Client: The target is a DUF4760 domain-containing protein from unclassified Pseudodesulfovibrio, and the sequence I have may be only one domain of it.
Target sequence: MDFDLTQVSLTSIITVVGSTGVLSALCTHLFGMFRDWLEDRTKRARRASYAALRLAVQLETYAIECARRIEEVKTSLASNGYYGKLHGRLPKIPPYPDEIDWKSLEPSLVDEVLSFPNQLLVSNDITTFVAEDHFPDDTELATAECLLHCGYRGVQAWKIATELRKRYGLKSRNVLSDSWNMLQCLEVEEAKYHDQQRIWREWKDKNFAAPDK
What does the binding site look like?

Consultant: It is mostly helical. Target residues V122, D125, I126, F129 and V130 lie on helices, as do E140, L141, A144, E145 and L148, and then Q196, I199, W200, W203, K204 and F208. A loop supplies E132, D133, H134, F135 and D138. So the surface mixes greasy and aromatic patches with a good deal of negative charge.

Client: The binder is a 69-residue minibinder.
Starting binder: KKKKLKKELKIFDRFAAYAIADALNGNSDELKDYFKAIIKSVDKLKKYDKELTDKLIKKIKKFFKKYKK

Predicted complex (target, then binder):
């Protein structure tokens, strides 16, 4: 009963080396797959971040334009038309860039961003109807309605942009003193918009209350 | 008295616009019922000023006709 210690050791060494070679190849392959997965994930995240940034900047610019329009109208009213300018419409939003990778963005955010221009059209239809006059000496009503919608849509644009930045790891926009005043300007008019919507909902509830059960 | 009536008519003016906005946002099933109720409410005010009330009712009906088709 002689165990060949050299032969057993050599056999064991050959077996271990063979198994180590297979394990090394498997580990190298798995590491390559993991590295490829990380690179692909990084590329997708970068595309999403770039798309989100471009949309956020456009919506922030729109919110600023809404605030400037509110300020222009208020200045015109305070100066009896000497300064500022009267507006009966919301600012136009430029078309979104063609190269936006919409597929890289969360569908609920895509829905909000793509629906926003159509919602601006609705706001303009409302202000146009209210401005269509049966009270010819009441310019303030038509102007006030436009301001409400500028505030509401300005805040909406700013909130969508903020959510885009937050969701895709972008820096929050710095609040400068002018930007802070802008948000307050928008929020004052937005509050008036929400008050009008509450009055509308309350009237609907009174007139179309569900039947008694 | 006339100033208070104008305020109430302006509220219903806005309601007509908001009813159309609701319909454009996908709630069109109720549009006819909203307009009927708005016009009925405005018609109750004609005892205070028939001419002004009738002008608003005409505007609301013209607006509804535009969006019905």
């Amino acid at each position: 009963m002689d165990f060949d210690l050299t032969q057993v050791s050599l056999t064991s060494i050959i077996t271990v080396v063979g198994s180590t070679g297979v394990l090394s190849a498997l580990c190298t392959h798995l590491f390559g797959m993991f590295r490829d997965w990380l690179e692909d994930r990084t590329k997708r995240a970068r595309r999403a971040s770039y798309a989100a940034l471009r949309l956020a900047v456009q919506l922030e610019t729109y919110a600023i334009e809404c605030a400037r329009r509110i300020e222009e109208v208020k200045t015109s009213l305070a100066s009896n038309g000497y300064y500022g300018k009267l507006h009966g419409r919301l600012p136009k939003i430029p078309p979104y860039p063609d190269e936006i990778d919409w597929k890289s963005l969360e569908p609920s955010l895509v829905d909000e961003v793509l629906s926003f221009p159509n919602q601006l059209l609705v706001s303009n239809d409302i202000t146009t109807f209210v401005a269509e006059d049966h009270f010819p000496d009441d310019t303030e009503l038509a102007t006030a309605e436009c301001l409400l919608h500028c505030g509401y849509r300005g805040v909406q644009a700013w909130k969508i942009a903020t959510e885009l930045r937050k969701r895709y790891g972008l820096k929050s926009r710095n609040v400068l003193s002018d930007s802070w005043n802008m948000l307050q300007c928008l929020e004052v008019e937005e509050a008036k918009y929400h008050d009008q919507q509450r009055i509308w909902r309350e009237w609907k509830d009174k007139n179309f209350a569900a039947p008694d059960k | 008295k006339k100033k208070k009536l104008k305020k109430e008519l302006k509220i219903f003016d806005r309601f007509a616009a908001y009813a159309i906005a609701d319909a454009l946002n996908g709630n069109s099933d109720e549009l006819k019922d909203y307009f009927k109720a708005i016009i009925k409410s405005v018609d109750k005010l004609k005892k205070y000023d028939k001419e002004l009330t009738d002008k608003l009712i005409k505007k609301i009906k013209k607006f509804f006709k535009k969006y019905k088709k």
How does it sit there?

Consultant: It has three helices. Helix 1 lies along the site and makes most of the contacts, helix 2 reaches the target's W200, W203 and F208, and helix 3 covers F129 and the loop near H134. Everything said here about binding, structures and outcomes alike, comes from computed predictions, not measurements. I call the best design so far the template; at first that is the starting binder.

Client: Take V42→L first, on helix 2 of the binder. V42 has no steady contact with the target. Relative to the template, is this variant predicted to be a tighter or a looser binder?

Consultant: Looser, by prediction, and by a wide margin. With L42 the model no longer places the binder reliably on the target, so there are no new contacts to read. The contacts don't explain this result, since both side chains are greasy and V42 wasn't touching the target. The larger side chain may disturb packing inside the binder. The template stays unchanged.

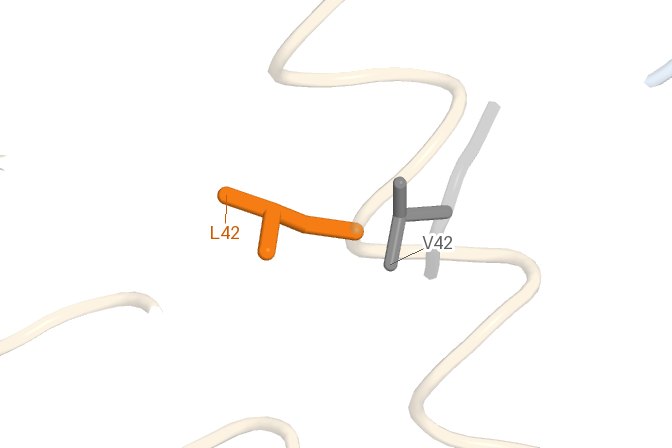
V42→L in close-up, with no target residue near enough to be drawn. The close-ups each come from a single predicted structure, whose polar contacts are dashed; the discussion ignores those that don't recur across predictions.

Client: Next is F15→E, on helix 1. Is it predicted to improve or spoil binding?

Consultant: F15 sits against the target's I199, W200 and W203. The swap is predicted to spoil binding badly, and the binder's placement becomes unreliable. A likely reason is that a charged side chain suits this greasy, aromatic patch poorly. The template keeps F15.

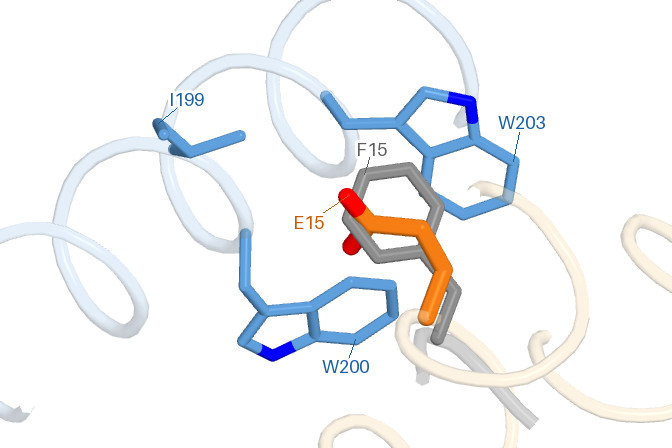
F15→E in close-up, with target residues I199, W200 and W203.

Client: D22→P is also on helix 1. D22 hydrogen-bonds to the target's W200 and forms a salt bridge with its K204. Does predicted binding get worse or better?

Consultant: Much worse, most likely; again the model finds no dependable placement. Proline can't supply the negative charge that pairs with K204, and it tends to break helices, so either effect could contribute. The template keeps D22.

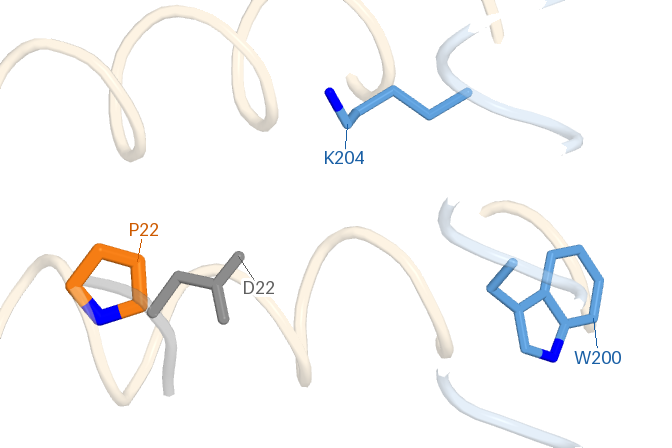
D22→P in close-up, with target residues W200 and K204.

Client: Should D13→I be considered a gain-of-binding variant, going by the predictions?

Consultant: D13, on helix 1, only grazes the target's F129, V130 and H134. The prediction is yes, it gains binding. I13 now rests firmly against those three and also reaches F135 and L141 of the target. Probably a greasy side chain simply suits this largely greasy pocket better than a charged one. There are small shifts elsewhere: binder K10 gains a salt bridge with the target's E140, while A17, Y18 and K59 each lose a contact. D13→I is carried forward into the template.

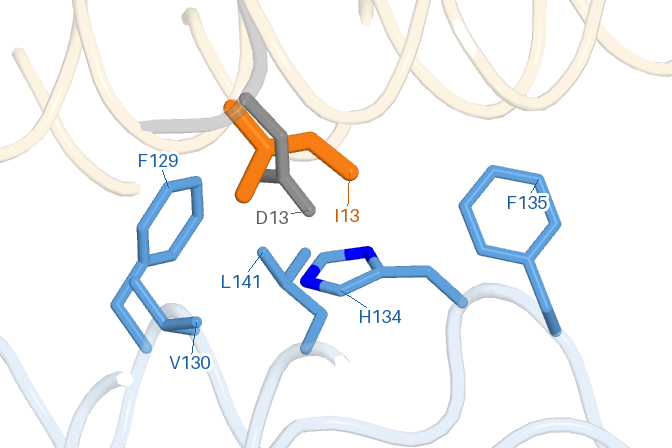
D13→I in close-up, with target residues F129, V130, H134, F135 and L141.

Client: I'm deciding whether to order K10→S. In the template, K10 lies against the target's F135 and L141 and forms salt bridges with D138 and E140. Is the variant's predicted binding better or worse?

Consultant: Neither; it is predicted to be about the same. S10 keeps only the contact with the target's L141. The small, uncharged serine gives up both salt bridges, yet the prediction hardly moves, so those bridges seem to add little here. The template keeps K10.

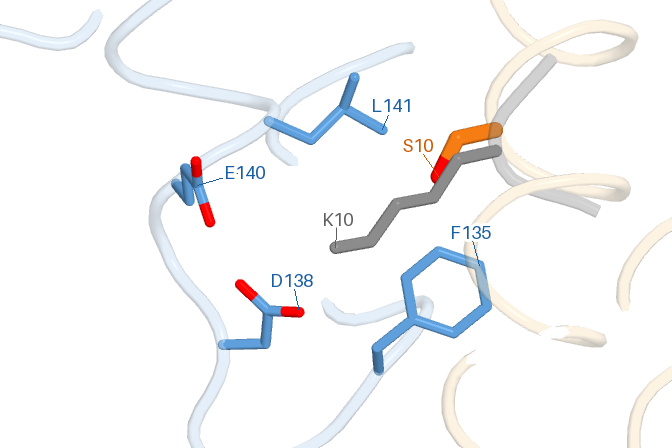
K10→S in close-up, with target residues F135, D138, E140 and L141.

Client: Now F63→N, on helix 3. Is it predicted to be a tighter or a looser binder than the template?

Consultant: F63 lies against the target's F129. The variant is neither; predicted affinity matches the template. N63 still touches F129 and adds a hydrogen bond to the target's E132. That polar contact may make up for the lost aromatic bulk. Other changes go both ways: A17, Y18 and I20 of the binder gain contacts, while L24 and Y67 lose theirs. The template is unchanged.

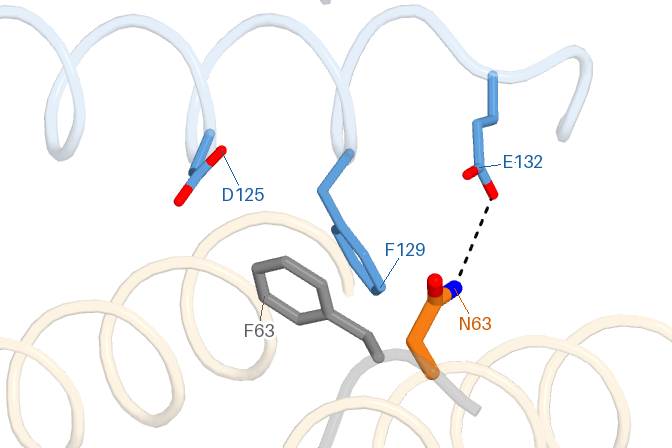
F63→N in close-up, with target residues D125, F129 and E132.

Client: One turn of helix earlier is I60, which makes only slight contact with the target's F129. Is I60→N predicted to improve or spoil binding?

Consultant: It is predicted to spoil it, and by a lot. Yet N60 makes the same slight contact with F129, and the changes elsewhere are mixed, with I13 and Y67 losing contacts while I20, D33 and K59 gain some. The contacts don't account for so large a drop. One possibility is that I60 helps hold the binder's own helices together, where a polar side chain would fit badly. The template keeps I60.

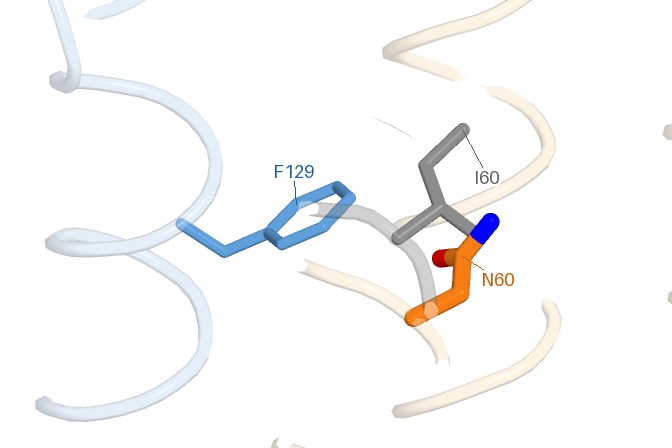
I60→N in close-up, with the old binder laid onto the new pose and target residue F129.

Client: What about I38→Y, on helix 2? Is predicted binding worse or better?

Consultant: I38 fits against the target's W200 and W203. By prediction, binding gets much worse. Y38 has no steady contact with the target, and other binder residues suffer too: F12 loses W203, F15 loses I199 and L24 loses V122, although A17, Y18 and I20 pick up contacts. Tyrosine is probably too bulky for the space isoleucine filled. The template keeps I38.

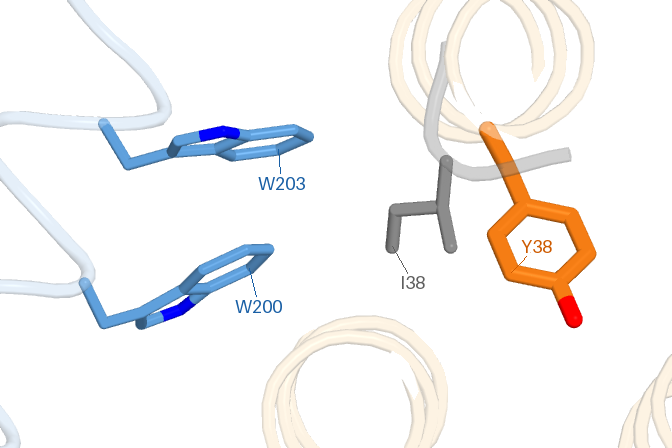
I38→Y in close-up, with target residues W200 and W203.

Client: Back to position 10, this time reversing the charge. K10 still touches F135 and L141 and pairs with D138 and E140 on the target. Should K10→E be considered a predicted gain-of-binding variant?

Consultant: No, binding is predicted to be neutral. E10 still lies against F135 and L141, but both salt bridges are gone and a like charge now sits close to the target's D138. As with K10→S, the prediction barely responds, so this position looks tolerant. The template keeps K10.

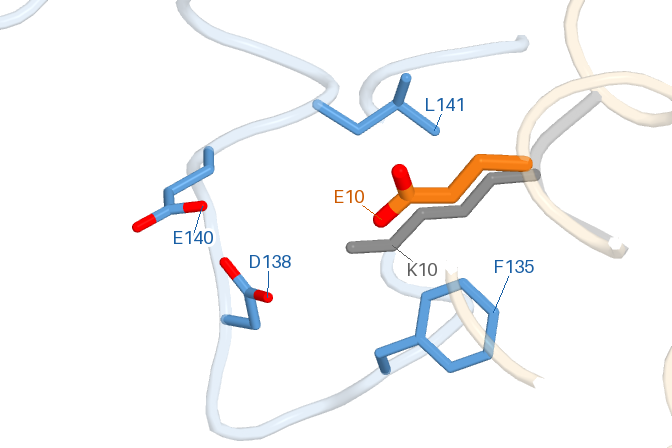
K10→E in close-up, with target residues F135, D138, E140 and L141.

Client: I might order K59→W, on helix 3. Is its predicted binding better or worse than the template's?

Consultant: K59's side chain hydrogen-bonds to the backbone of the target's D133, and it also rests against H134. The variant's predicted binding is about the same. W59 lies against both D133 and H134, without the hydrogen bond. The broad aromatic surface may compensate for losing it. The template keeps K59.

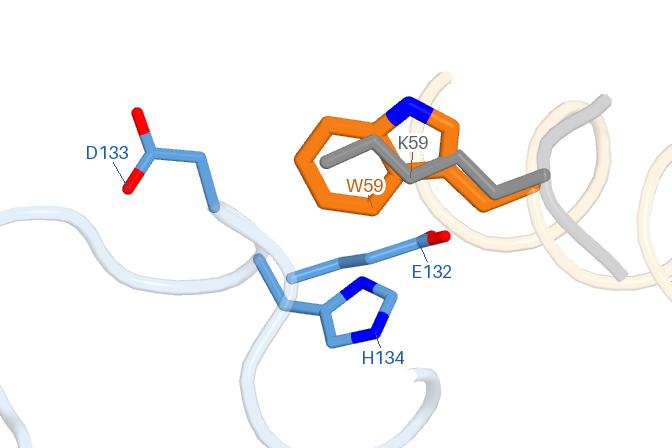
K59→W in close-up, with target residues E132, D133 and H134.

Client: S41→E is on helix 2, where S41 just brushes the target's W203. Is the prediction tighter or looser?

Consultant: Tighter, according to the prediction. The new contacts are modest, though: E41 brushes W203 and now N207 of the target as well. They don't really explain the gain, so I'd record the result without leaning on a mechanism. S41→E joins D13→I in the template.

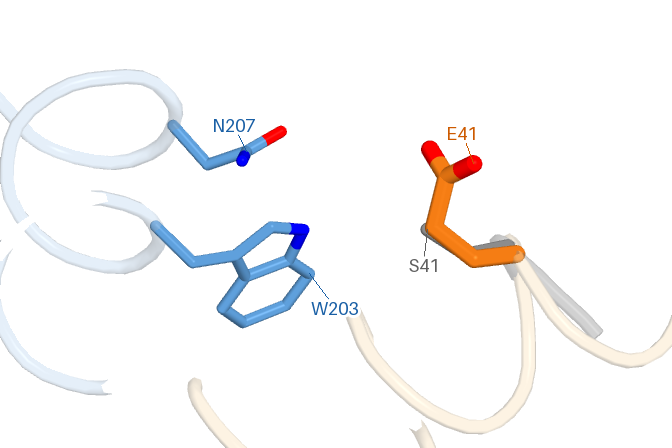
S41→E in close-up, with target residues W203 and N207.

Client: On helix 1, is R14→V predicted to improve or spoil binding?

Consultant: R14 lies against the target's L141 and Q196 and forms a salt bridge with E145. The swap is predicted to spoil binding, clearly but without the collapse seen in some other variants. V14 only skims L141, E145 and Q196. Valine is shorter and uncharged, so it can't replace the pairing with E145. A new salt bridge from binder K6 to the target's D137 doesn't appear to make up for that. The template keeps R14.

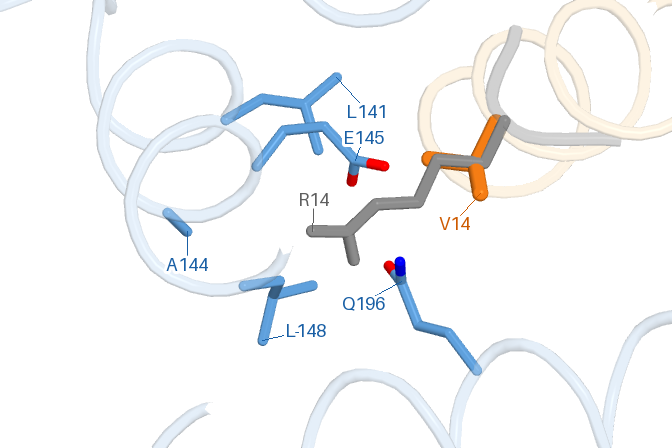
R14→V in close-up, with target residues L141, A144, E145, L148 and Q196.

Client: Next is a double swap, Y18→P with I38→R. Y18 hydrogen-bonds to the target's E145 and also touches Q196 and W200; I38 lies against W200 and W203. Does the pair make predicted binding worse or better?

Consultant: Much worse, most likely, with no trustworthy placement left. Proline can disrupt a helix, and arginine brings charge to a spot beside two tryptophans, so either swap could be harmful. No variant separates them, so the blame can't be divided. I38→Y was predicted to do badly by itself, which at least suggests position 38 is demanding. The template stays as it is.

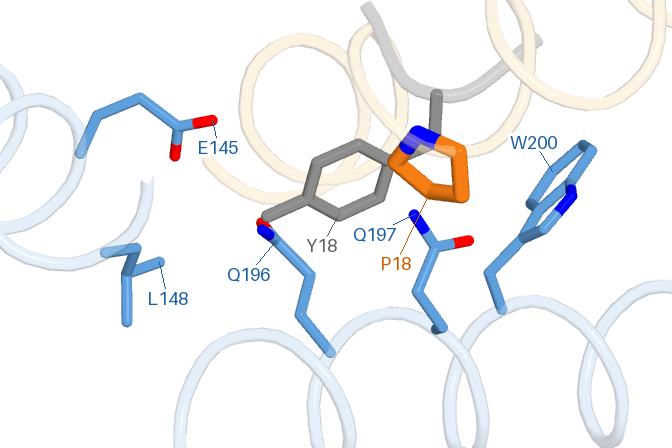
The Y18→P site of the double variant in close-up, with target residues E145, L148, Q196, Q197 and W200.

Client: Another pair on helix 1: A21→G with L24→K. A21 touches the target's I126, and L24 touches V122. Should this be considered a predicted gain-of-binding variant?

Consultant: Yes, it is predicted to gain binding. G21 only grazes V122 and I126, while K24 keeps V122 and adds contact and a salt bridge with the target's D125. That opposite-charge pairing is a plausible source of the gain, but the swaps were made together, so neither can be credited alone. Both go into the template, alongside D13→I and S41→E.

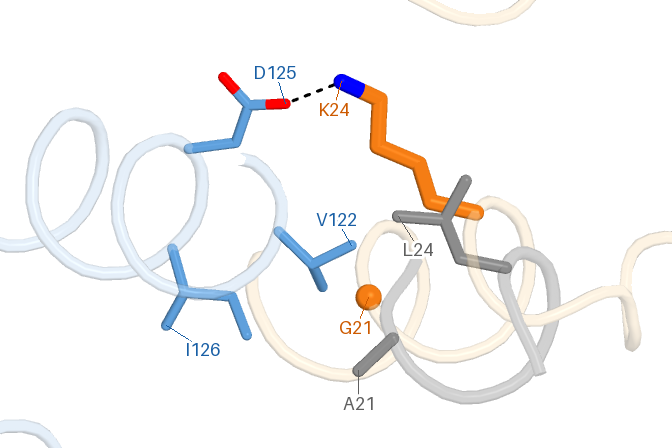
L24→K and A21→G in close-up, with target residues V122, D125 and I126.

Client: I'm also weighing an order for K10→E combined with D22→E. K10 has its greasy contacts with F135 and L141 and its salt bridges to D138 and E140; D22 has its hydrogen bond to W200 and salt bridge with K204. Is predicted binding better or worse than the template's?

Consultant: Worse, with a large predicted drop and no reliable placement. K10→E was neutral by itself on an earlier template, so it may not be the whole story, but this pair alone can't say how the damage divides. D22→E keeps the negative charge, so charge loss at position 22 isn't the explanation. The template keeps both residues.

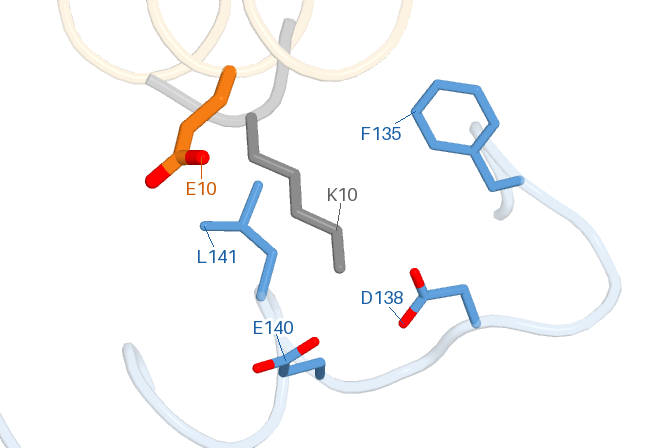
The K10→E site of the double variant in close-up, with target residues F135, D138, E140 and L141.

Client: Then take D22→E alone, with the same W200 and K204 contacts at stake. Is it predicted to be tighter or looser?

Consultant: Looser, by prediction, though less severely than the pair. E22 has no steady contact with the target, so both the hydrogen bond and the salt bridge go. Since the charge is unchanged, the longer side chain is the likely problem. Binder residues F12, R14 and F15 also lose contacts, while K6, A17 and Y18 gain some. The template keeps D22.

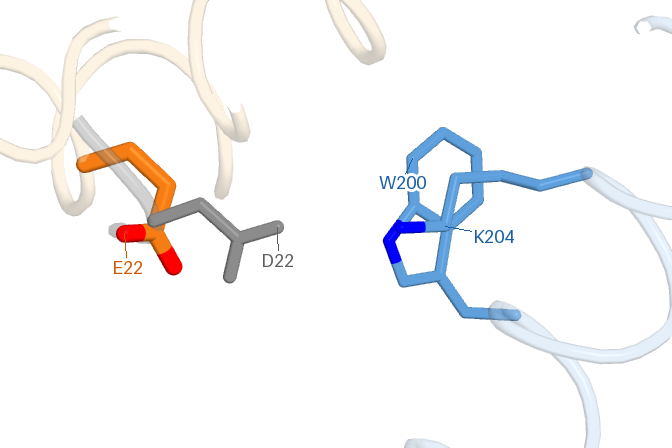
D22→E in close-up, with target residues W200 and K204.

Client: Which design is the overall best?

Consultant: The last template, carrying D13→I, S41→E, A21→G and L24→K. Its predicted binding is far better than the starting binder's, and its modelled interface is confident.
Final binder: KKKKLKKELKIFIRFAAYAIGDAKNGNSDELKDYFKAIIKEVDKLKKYDKELTDKLIKKIKKFFKKYKK

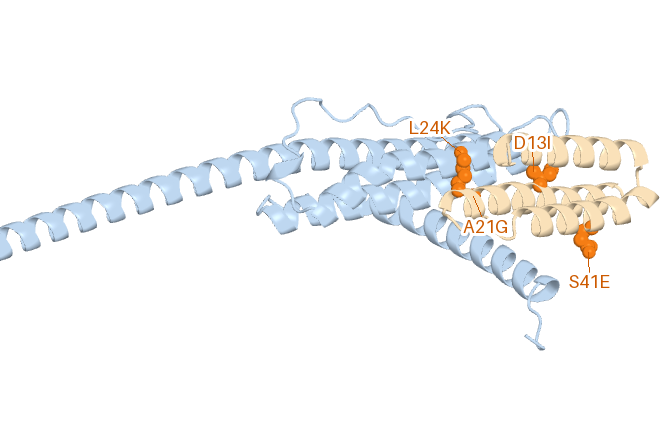
The whole final complex, with the target in pale blue, the binder in pale orange and the side chains that differ from the start as orange spheres.

Client: So what does this target want from a binder?

Consultant: The predictions favor a first helix that matches the site's greasy and charged parts in turn. Position 15 favors an aromatic side chain against I199, W200 and W203; glutamate is predicted to do badly there. Position 13 favors a greasy residue such as isoleucine in the pocket around F129, F135 and L141. Position 14 favors arginine, which can pair with E145. Position 22 favors aspartate specifically: proline and the longer glutamate both do worse in the predictions. Lysine at 24, facing D125, looks promising, but it was only tried with A21→G.

On helix 2, position 38 favors isoleucine beside W200 and W203. Tyrosine is predicted to do badly there, and arginine did so in company with Y18→P, so its own effect is uncertain. Glutamate at 41 is predicted to help, for reasons the contacts don't show.

Positions 10, 59 and 63 tolerate the single swaps tried, so they look like freer places to vary. The predictions advise against putting a charge in place of F15, and against proline within helix 1. Treat V42 and I60 with care too: they hardly touch the target, yet the swaps tried at each are predicted to cost a great deal.